Scientist: The target is the phosphocarrier protein HPr from Kurthia, with this sequence: MVSKAYTITAKEGLHARPCSLIVTEAMKYTADLSLAYNESEKNLKSIMAIMALGVPHNATIEIRANGADEEAALEAINAIIYAEKLAQ

The starting minibinder is: DEEEEEEEETGEEAAARRRFVDWFMRSFSDPTLELLVRHVEEAARDPETRRHARRLLRLIRRARRVRDRRRKRRIARRIFRVALAIVRIQERQQ

The two are predicted to dock like this:
Amino acid sequence: MVSKAYTITAKEGLHARPCSLIVTEAMKYTADLSLAYNESEKNLKSIMAIMALGVPHNATIEIRANGADEEAALEAINAIIYAEKLAQ
Amino acid sequence: DEEEEEEEETGEEAAARRRFVDWFMRSFSDPTLELLVRHVEEAARDPETRRHARRLLRLIRRARRVRDRRRKRRIARRIFRVALAIVRIQERQQ
């Protein structure tokens, strides 16, 4: 298992567009992928689950990857987080 | 707002619902709404989530037609609850 924590600095939080990009990318990997926030851990491959979290501005989240392609998966999600300027 | 007590939600769920509703009210041509609809359509193929998914699709179509903002927000709150019910079923399947 690999993981990385982020502070969401985007003013709108983890809003709809970056959610969709992250979920779409996550679906390309076989690893178990999750987003942890405030004692909740949700499937990163479920747009409904991630949107239901409603991750706000200044939230701390953790992306967790566990599986054969876990490192590649985490790298891909990490790249989206920075490309969409969700965290600094 | 007059129905908050009936929802029996946790504080976290209420906050998530409010953020979802705010987004939904702005989402007229947002690609994320298309992704959501596609995932709901996939849930309609699963017998365990089919009823909830079909209900959710109908609610989305209704909300897009309704012009009254207060009524639209009430429908959006129901959309969130049905979506959460689908998520809970899917989590039990894992």
């Amino acid at each position: 298992m690999v993981s990385k924590a982020y502070t969401i600095t985007a003013k709108e939080g983890l809003h709809a567009r970056p959610c969709s990009l992250i979920v779409t990318e996550a679906m390309k990997y076989t690893a178990d992928l999750s987003l942890a926030y405030n004692e909740s851990e949700k499937n990163l491959k479920s747009i409904m689950a991630i949107m239901a979290l409603g991750v706000p501005h200044n939230a701390t989240i953790e992306i967790r990857a566990n599986g054969a392609d876990e490192e590649a998966a985490l790298e891909a999600i990490n790249a989206i987080i920075y490309a969409e300027k969700l965290a600094q | 707002d007059e129905e908050e007590e009936e929802e029996e939600e946790t504080g976290e769920e209420a906050a998530a619902r409010r953020r979802f509703v705010d987004w939904f009210m702005r989402s007229f041509s947002d690609p994320t709404l298309e992704l959501l609809v596609r995932h709901v359509e996939e849930a309609a193929r699963d017998p365990e989530t089919r009823r909830h998914a079909r209900r959710l699709l109908r609610l989305i179509r209704r909300a897009r037609r309704v012009r009254d903002r207060r009524r639209k927000r009430r429908i959006a709150r129901r959309i969130f609850r049905v979506a959460l019910a689908i998520v809970r079923i899917q989590e039990r399947q894992q």

Colleague: All structures and effects on binding here are computed estimates, and none has been tested by experiment.

Scientist: What does Leu35Lys do, in the binder's second helix?

Colleague: It is computed to be strongly unfavorable. Leucine rests against the target's Ser20 and Ile47, whereas lysine finds no lasting partner. The binder shifts, making some new contacts, but its Leu36 leaves the target's Met48 and its His39 leaves Ile47. A charged side chain probably suits this largely nonpolar spot poorly.

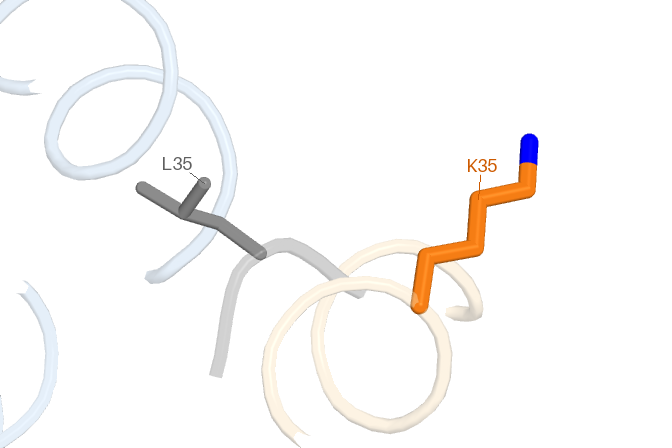
Leu35Lys, with the old binder laid onto the new pose, the old side chain gray and the new one orange; target residues, blue in close-ups, are too distant to be drawn here. Here and below, any dashes link polar atoms that lie close in one sampled model; a bond that most other predictions lack is treated as absent in the text.

Scientist: And Ala16Asp, in the binder's first helix?

Colleague: That ranks worse. The alanine only grazes the target's Ala52, Leu53 and Gly54, and aspartate holds no steady contact. Despite new contacts elsewhere, the binder loses hydrogen bonds to the target's Asn38, Ser20 and Gly54 backbone. A carboxylate beside this uncharged stretch may unsettle its neighbors.

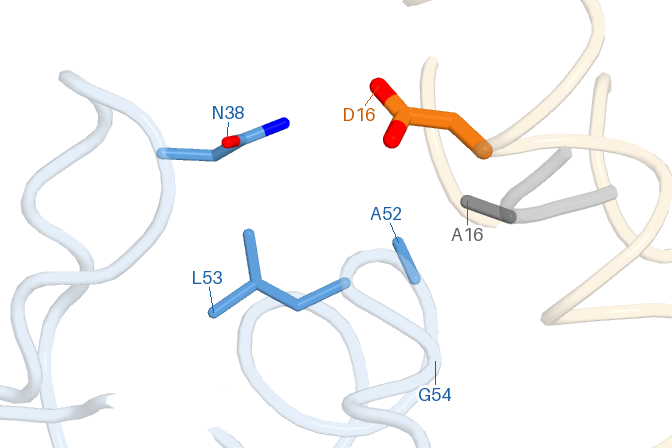
Ala16Asp, with the target's Asn38, Ala52, Leu53 and Gly54.

Scientist: Back in the second helix, what about Leu36Tyr?

Colleague: A large predicted loss. Leucine lies against the target's Met48, but with tyrosine the binder cannot be placed reliably, so there are no new contacts to interpret. The ring may be too bulky for the space.

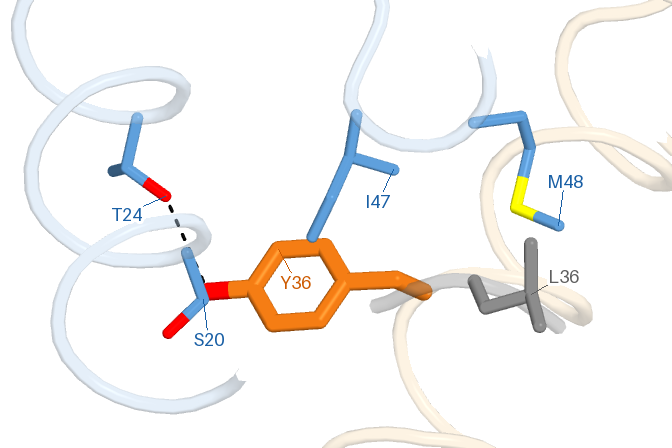
Leu36Tyr, with the target's Ser20, Thr24, Ile47 and Met48.

Scientist: How does His39Gln fare, a turn further along?

Colleague: The modelled interface improves greatly, and this becomes the baseline. Histidine simply leans on the target's Ile47, while glutamine hydrogen-bonds to the backbone of Lys45 and Ile47. The binder's Thr32 also comes into contact with Ile47. Glutamine's flexible amide can both donate and accept hydrogen bonds, which seems well matched to this exposed backbone.

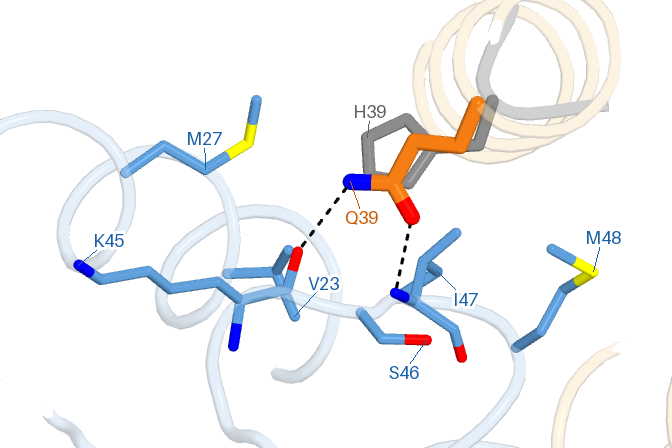
His39Gln, with target residues including Lys45, Ser46, Ile47 and Met48.

Scientist: On that baseline, what happens with Leu35Phe?

Colleague: It ranks far worse. Leucine now touches the target's Ser20, Val23 and Ile47, and phenylalanine keeps Val23 and Ile47 but gives up Ser20. Since both lysine and a nonpolar ring fare badly, I infer that this site selects for shape as well as hydrophobicity.

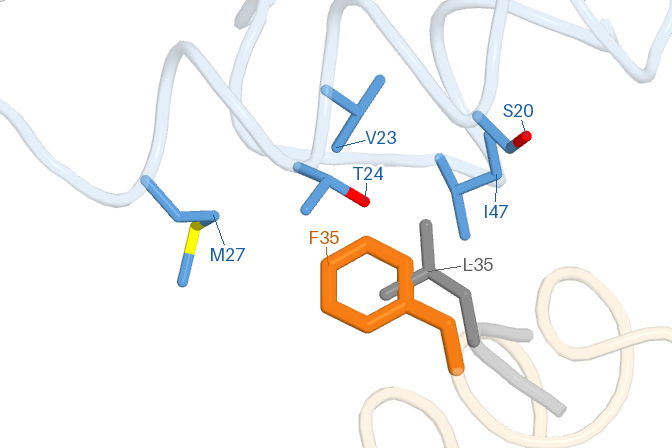
Leu35Phe, with the target's Ser20, Val23, Thr24, Met27 and Ile47.

Scientist: The next round combines Ala16Glu and Phe20Asn in the first helix with Gln90Lys and Glu91His in the fourth. What is the result?

Colleague: The set is predicted to be deleterious. The binder's Phe20 sits against the target's Met51, which asparagine only skims. Histidine forfeits Glu91's salt bridge to the target's Lys42, and the binder's positions 16 and 90 lose their faint contacts. New contacts from the binder's Trp23 and Arg26 apparently do not compensate, but no single replacement can be blamed.

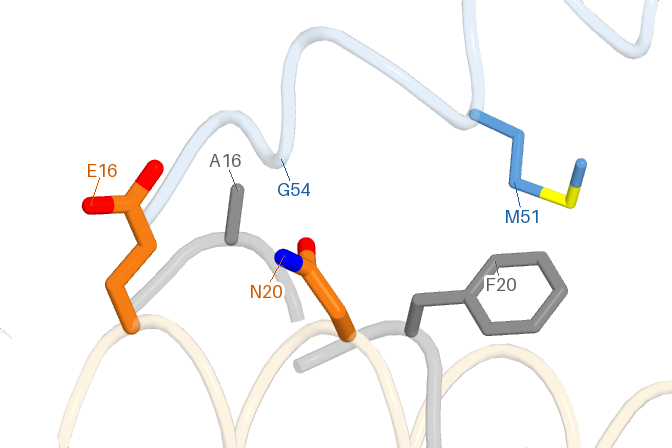
Ala16Glu and Phe20Asn, with the old binder laid onto the new pose and the target's Met51 and Gly54 drawn.

Scientist: What about Leu84Ile, also in the fourth helix?

Colleague: It is predicted to be neutral, so leucine stays. Leucine meets the target's Ala52, and isoleucine just brushes it. That contact may contribute little, or a similar nonpolar side chain may serve about as well.

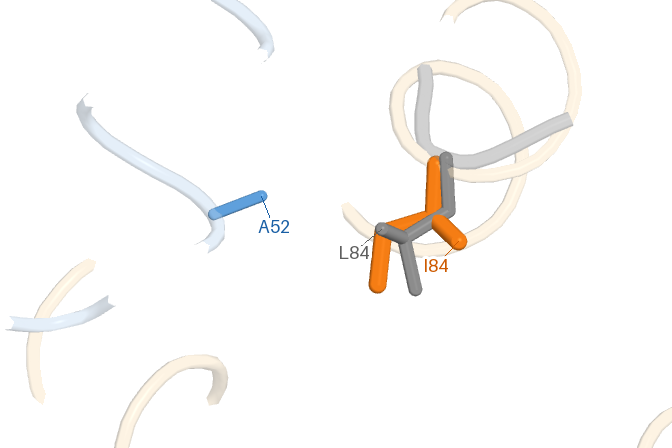
Leu84Ile, with the target's Ala52.

Scientist: And Leu35Arg, Leu36Thr, Gln39Asp and Glu91Tyr together?

Colleague: The modelled interface deteriorates sharply, and no dependable binding arrangement emerges. In the baseline, the two leucines cover the target's surface around Ile47, Gln39 bonds to its backbone, and Glu91 pairs with its Lys42. All that chemistry changes at once, so the individual costs cannot be separated.

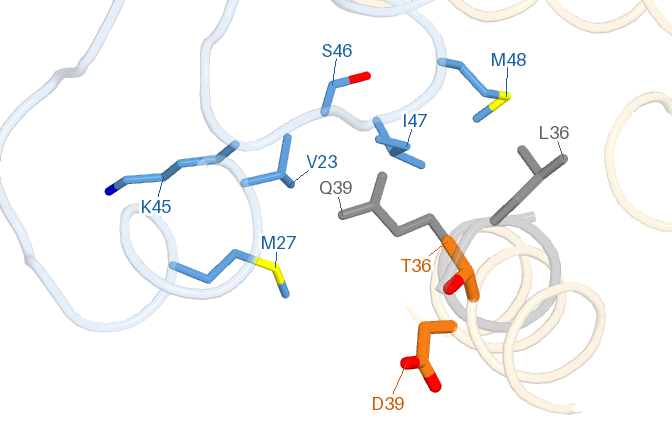
Leu36Thr and Gln39Asp, with the variant laid onto the earlier design's pose and target residues including Lys45, Ile47 and Met48.

Scientist: What does Gln94Asn do, at the binder's C-terminus?

Colleague: It ranks about the same and is not kept. Neither side chain engages the target steadily, so shortening this amide has little to disturb.

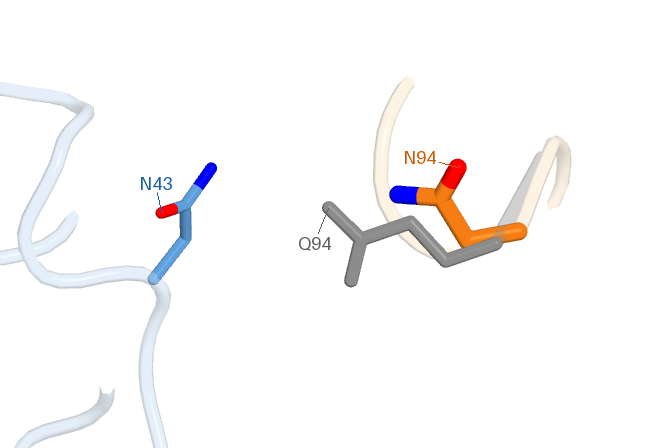
Gln94Asn, with the target's Asn43.

Scientist: Returning to the second helix, how about Gln39Ile?

Colleague: That is computed to be highly unfavorable, and the binder's placement becomes uncertain. Isoleucine's side chain cannot make glutamine's hydrogen bonds to the target's Lys45 and Ile47 backbone, which plausibly help hold the helix in position.

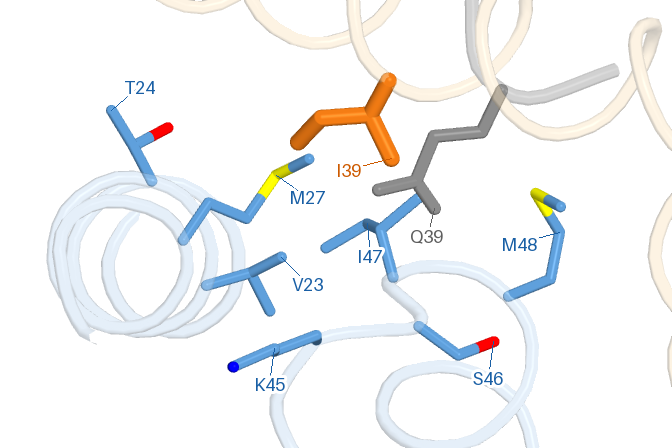
Gln39Ile, with target residues including Val23, Met27, Lys45 and Ile47.

Scientist: And Ala16Tyr on the binder?

Colleague: A predicted loss. Tyrosine makes real contact with the target's Leu53, where alanine only grazes the surface, so the contacts do not explain the result. With aspartate also ranking worse, this position may simply prefer something small.

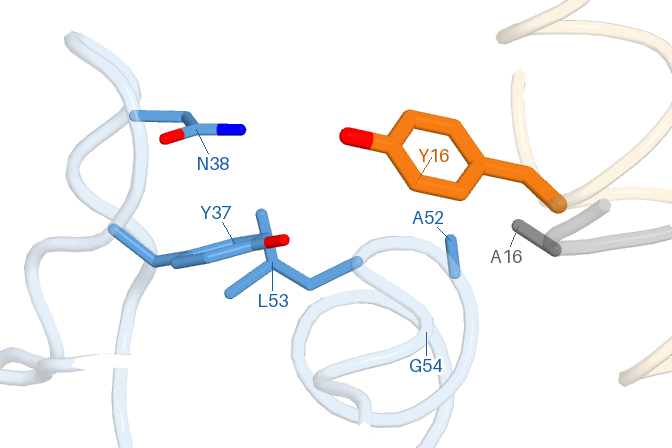
Ala16Tyr, with the target's Tyr37, Asn38, Ala52, Leu53 and Gly54.

Scientist: What comes of Pro31Glu, early in the second helix?

Colleague: It is predicted to be beneficial and joins the baseline. Neither residue has a steady contact with the target. The binder's Trp23 moves from the target's Ala16 and Met51 to Leu14, His15 and Gly54, and the binder's Thr32 leaves Ile47. Removing proline's constraint may let the helix settle differently, though the contacts offer no clear explanation.

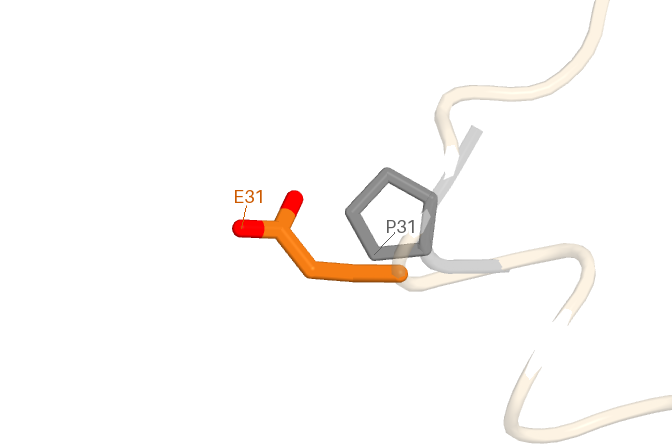
Pro31Glu, with no target residue near enough to be drawn.

Scientist: Then what about Trp23Asp, in the first helix?

Colleague: The ranking is essentially unchanged, and tryptophan stays. It lies along the target's Leu14, His15 and Gly54 and hydrogen-bonds to the backbone of the target's Glu12. Aspartate instead touches the target's His15 and Ala16 and bonds to that alanine's backbone, while the binder's Thr32 loses contact with the same alanine. A well-placed small polar group can apparently stand in for the large ring.

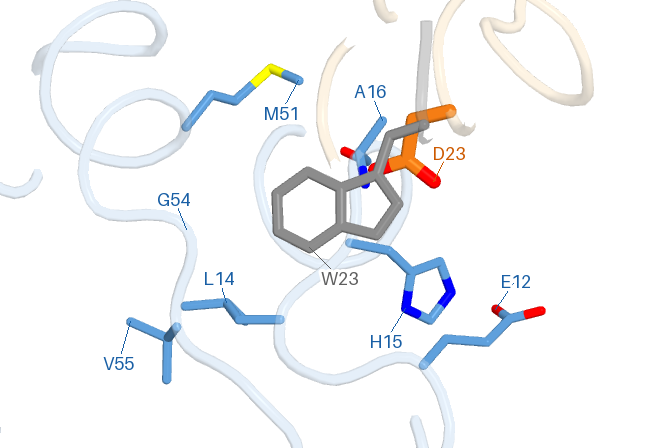
Trp23Asp, with target residues including Glu12, Leu14, His15, Ala16 and Gly54.

Scientist: How do Phe20Leu, Phe28Leu, Leu36Phe and Glu91Leu do as a group?

Colleague: They rank much worse. The binder's Leu20 still reaches the target's Met51, and Phe36 adds Met48 to its Ile47 contact. But shrinking Phe28, in the loop after the first helix, loses the target's Ala16 and Met51, toward which the binder's Trp23 swings back. Leu91 cannot form the salt bridge to Lys42. Those losses or crowding at position 36 could each contribute.

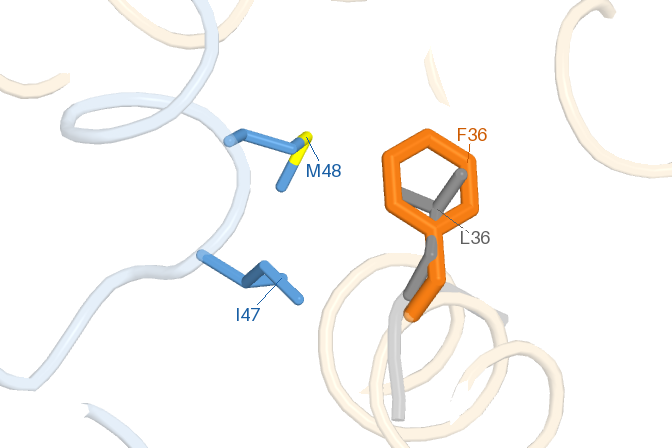
Leu36Phe, with the target's Ile47 and Met48.

Scientist: And Trp23Asp together with Thr32Ala, Val40Ala and Ala83Ile?

Colleague: That is a predicted gain, and all four enter the baseline. The binder's Asp23 again bonds to the backbone of the target's Ala16. Ala32 keeps contact with that alanine but gives up threonine's hydrogen bond to the target's Ser20. Around the target's Met48, Ala40 withdraws, the larger Ile83 keeps contact, and the binder's Leu56 joins in. The binder's Ser29 also reaches the target's Arg17.

Repacking around the flexible methionine may help. Trp23Asp alone is neutral, so the gain seems to need something from the other replacements, but none of them is isolated.

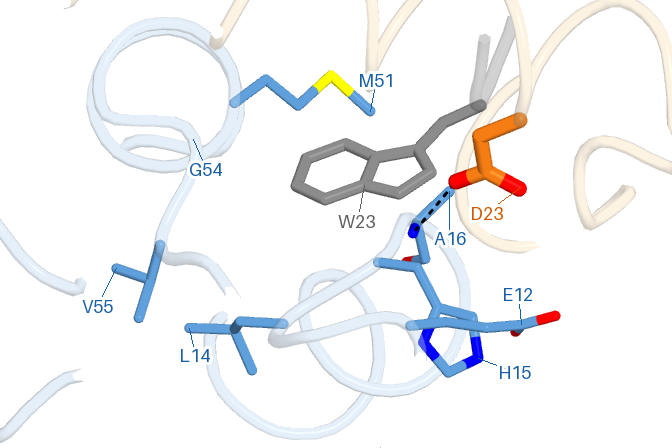
Trp23Asp, with target residues including Glu12, His15, Ala16 and Met51.

Scientist: What does Leu36Tyr do in this new setting?

Colleague: It is computed to be unfavorable. Tyrosine keeps leucine's contacts with the target's Ile47 and Met48 and adds Met51. However, the binder's Phe28 loses Met51 and its Ser29 loses Arg17, although Asp23 gains the target's His15. The ring seems to displace its neighbors, which fits the earlier suggestion of limited room.

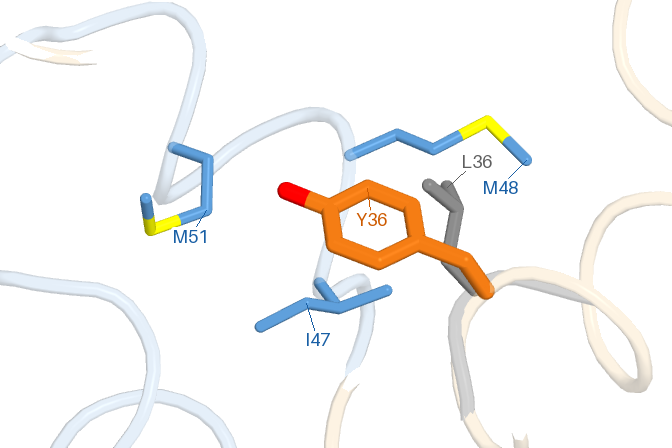
Leu36Tyr, with the target's Ile47, Met48 and Met51.

Scientist: And Gln39Val?

Colleague: The modelled interface deteriorates badly. Valine touches the target's Ile47 but cannot make glutamine's backbone hydrogen bonds. The binder's Leu36 also loses Ile47, and its Glu91 no longer nestles against Lys42. As with histidine and isoleucine, the alternative seems unable to match glutamine's polar fit.

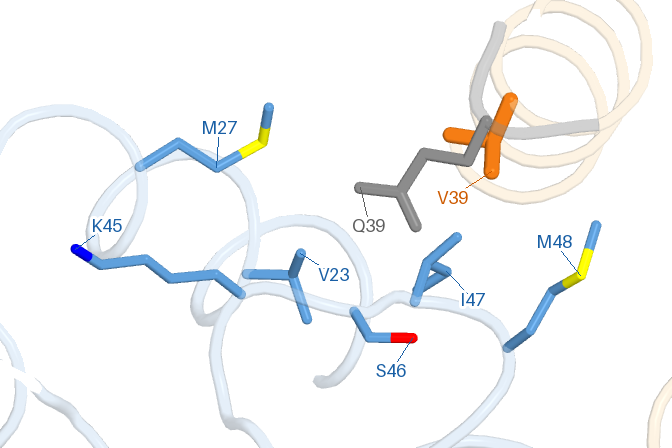
Gln39Val, with target residues including Lys45, Ser46, Ile47 and Met48.

Scientist: Which design is best overall?

Colleague: The one carrying Trp23Asp, Pro31Glu, Thr32Ala, His39Gln, Val40Ala and Ala83Ile. It ranks far better than the start, and its interface is predicted with confidence.

Its sequence is: DEEEEEEEETGEEAAARRRFVDDFMRSFSDEALELLVRQAEEAARDPETRRHARRLLRLIRRARRVRDRRRKRRIARRIFRVILAIVRIQERQQ

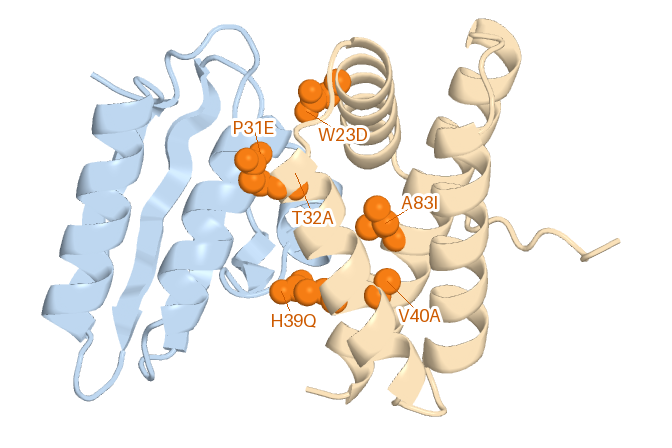
The whole final complex, with the target pale blue, the binder pale orange and side chains that differ from the start as orange spheres.

Scientist: So what does this target want from a binder?

Colleague: The predictions favor a close nonpolar fit around the target's Ile47, Met48 and Met51, bordered by well-placed polar groups. The clearest preferences lie in the binder's second helix: glutamine at 39 to bond with the target's Lys45 and Ile47 backbone, leucine at 35 against Ser20, Val23 and Ile47, and leucine at 36 against Ile47 and Met48.

In the final model, the binder's Leu56, Ile83, Ile86 and Val87 surround Met48, its Phe80 meets Ala52, and its Phe28 covers the target's Ala16 and Met51. At the edges, the binder's Glu91 pairs with Lys42 and its Arg26 with the target's Glu12. The binder's Glu12 bonds to Asn38, its Arg19 to the Gly54 backbone and its Asp23 to the target's Ala16 backbone. Most of these are not varied alone, so their importance is less certain.

On the binder, the predictions favor glutamate over proline at 31 and keeping alanine at 16, and they tolerate modest changes at 84 and 94. They argue against positive charge or a ring at 35, a bulky ring at 36 and branched nonpolar side chains at 39, even where the replacement still touches the target.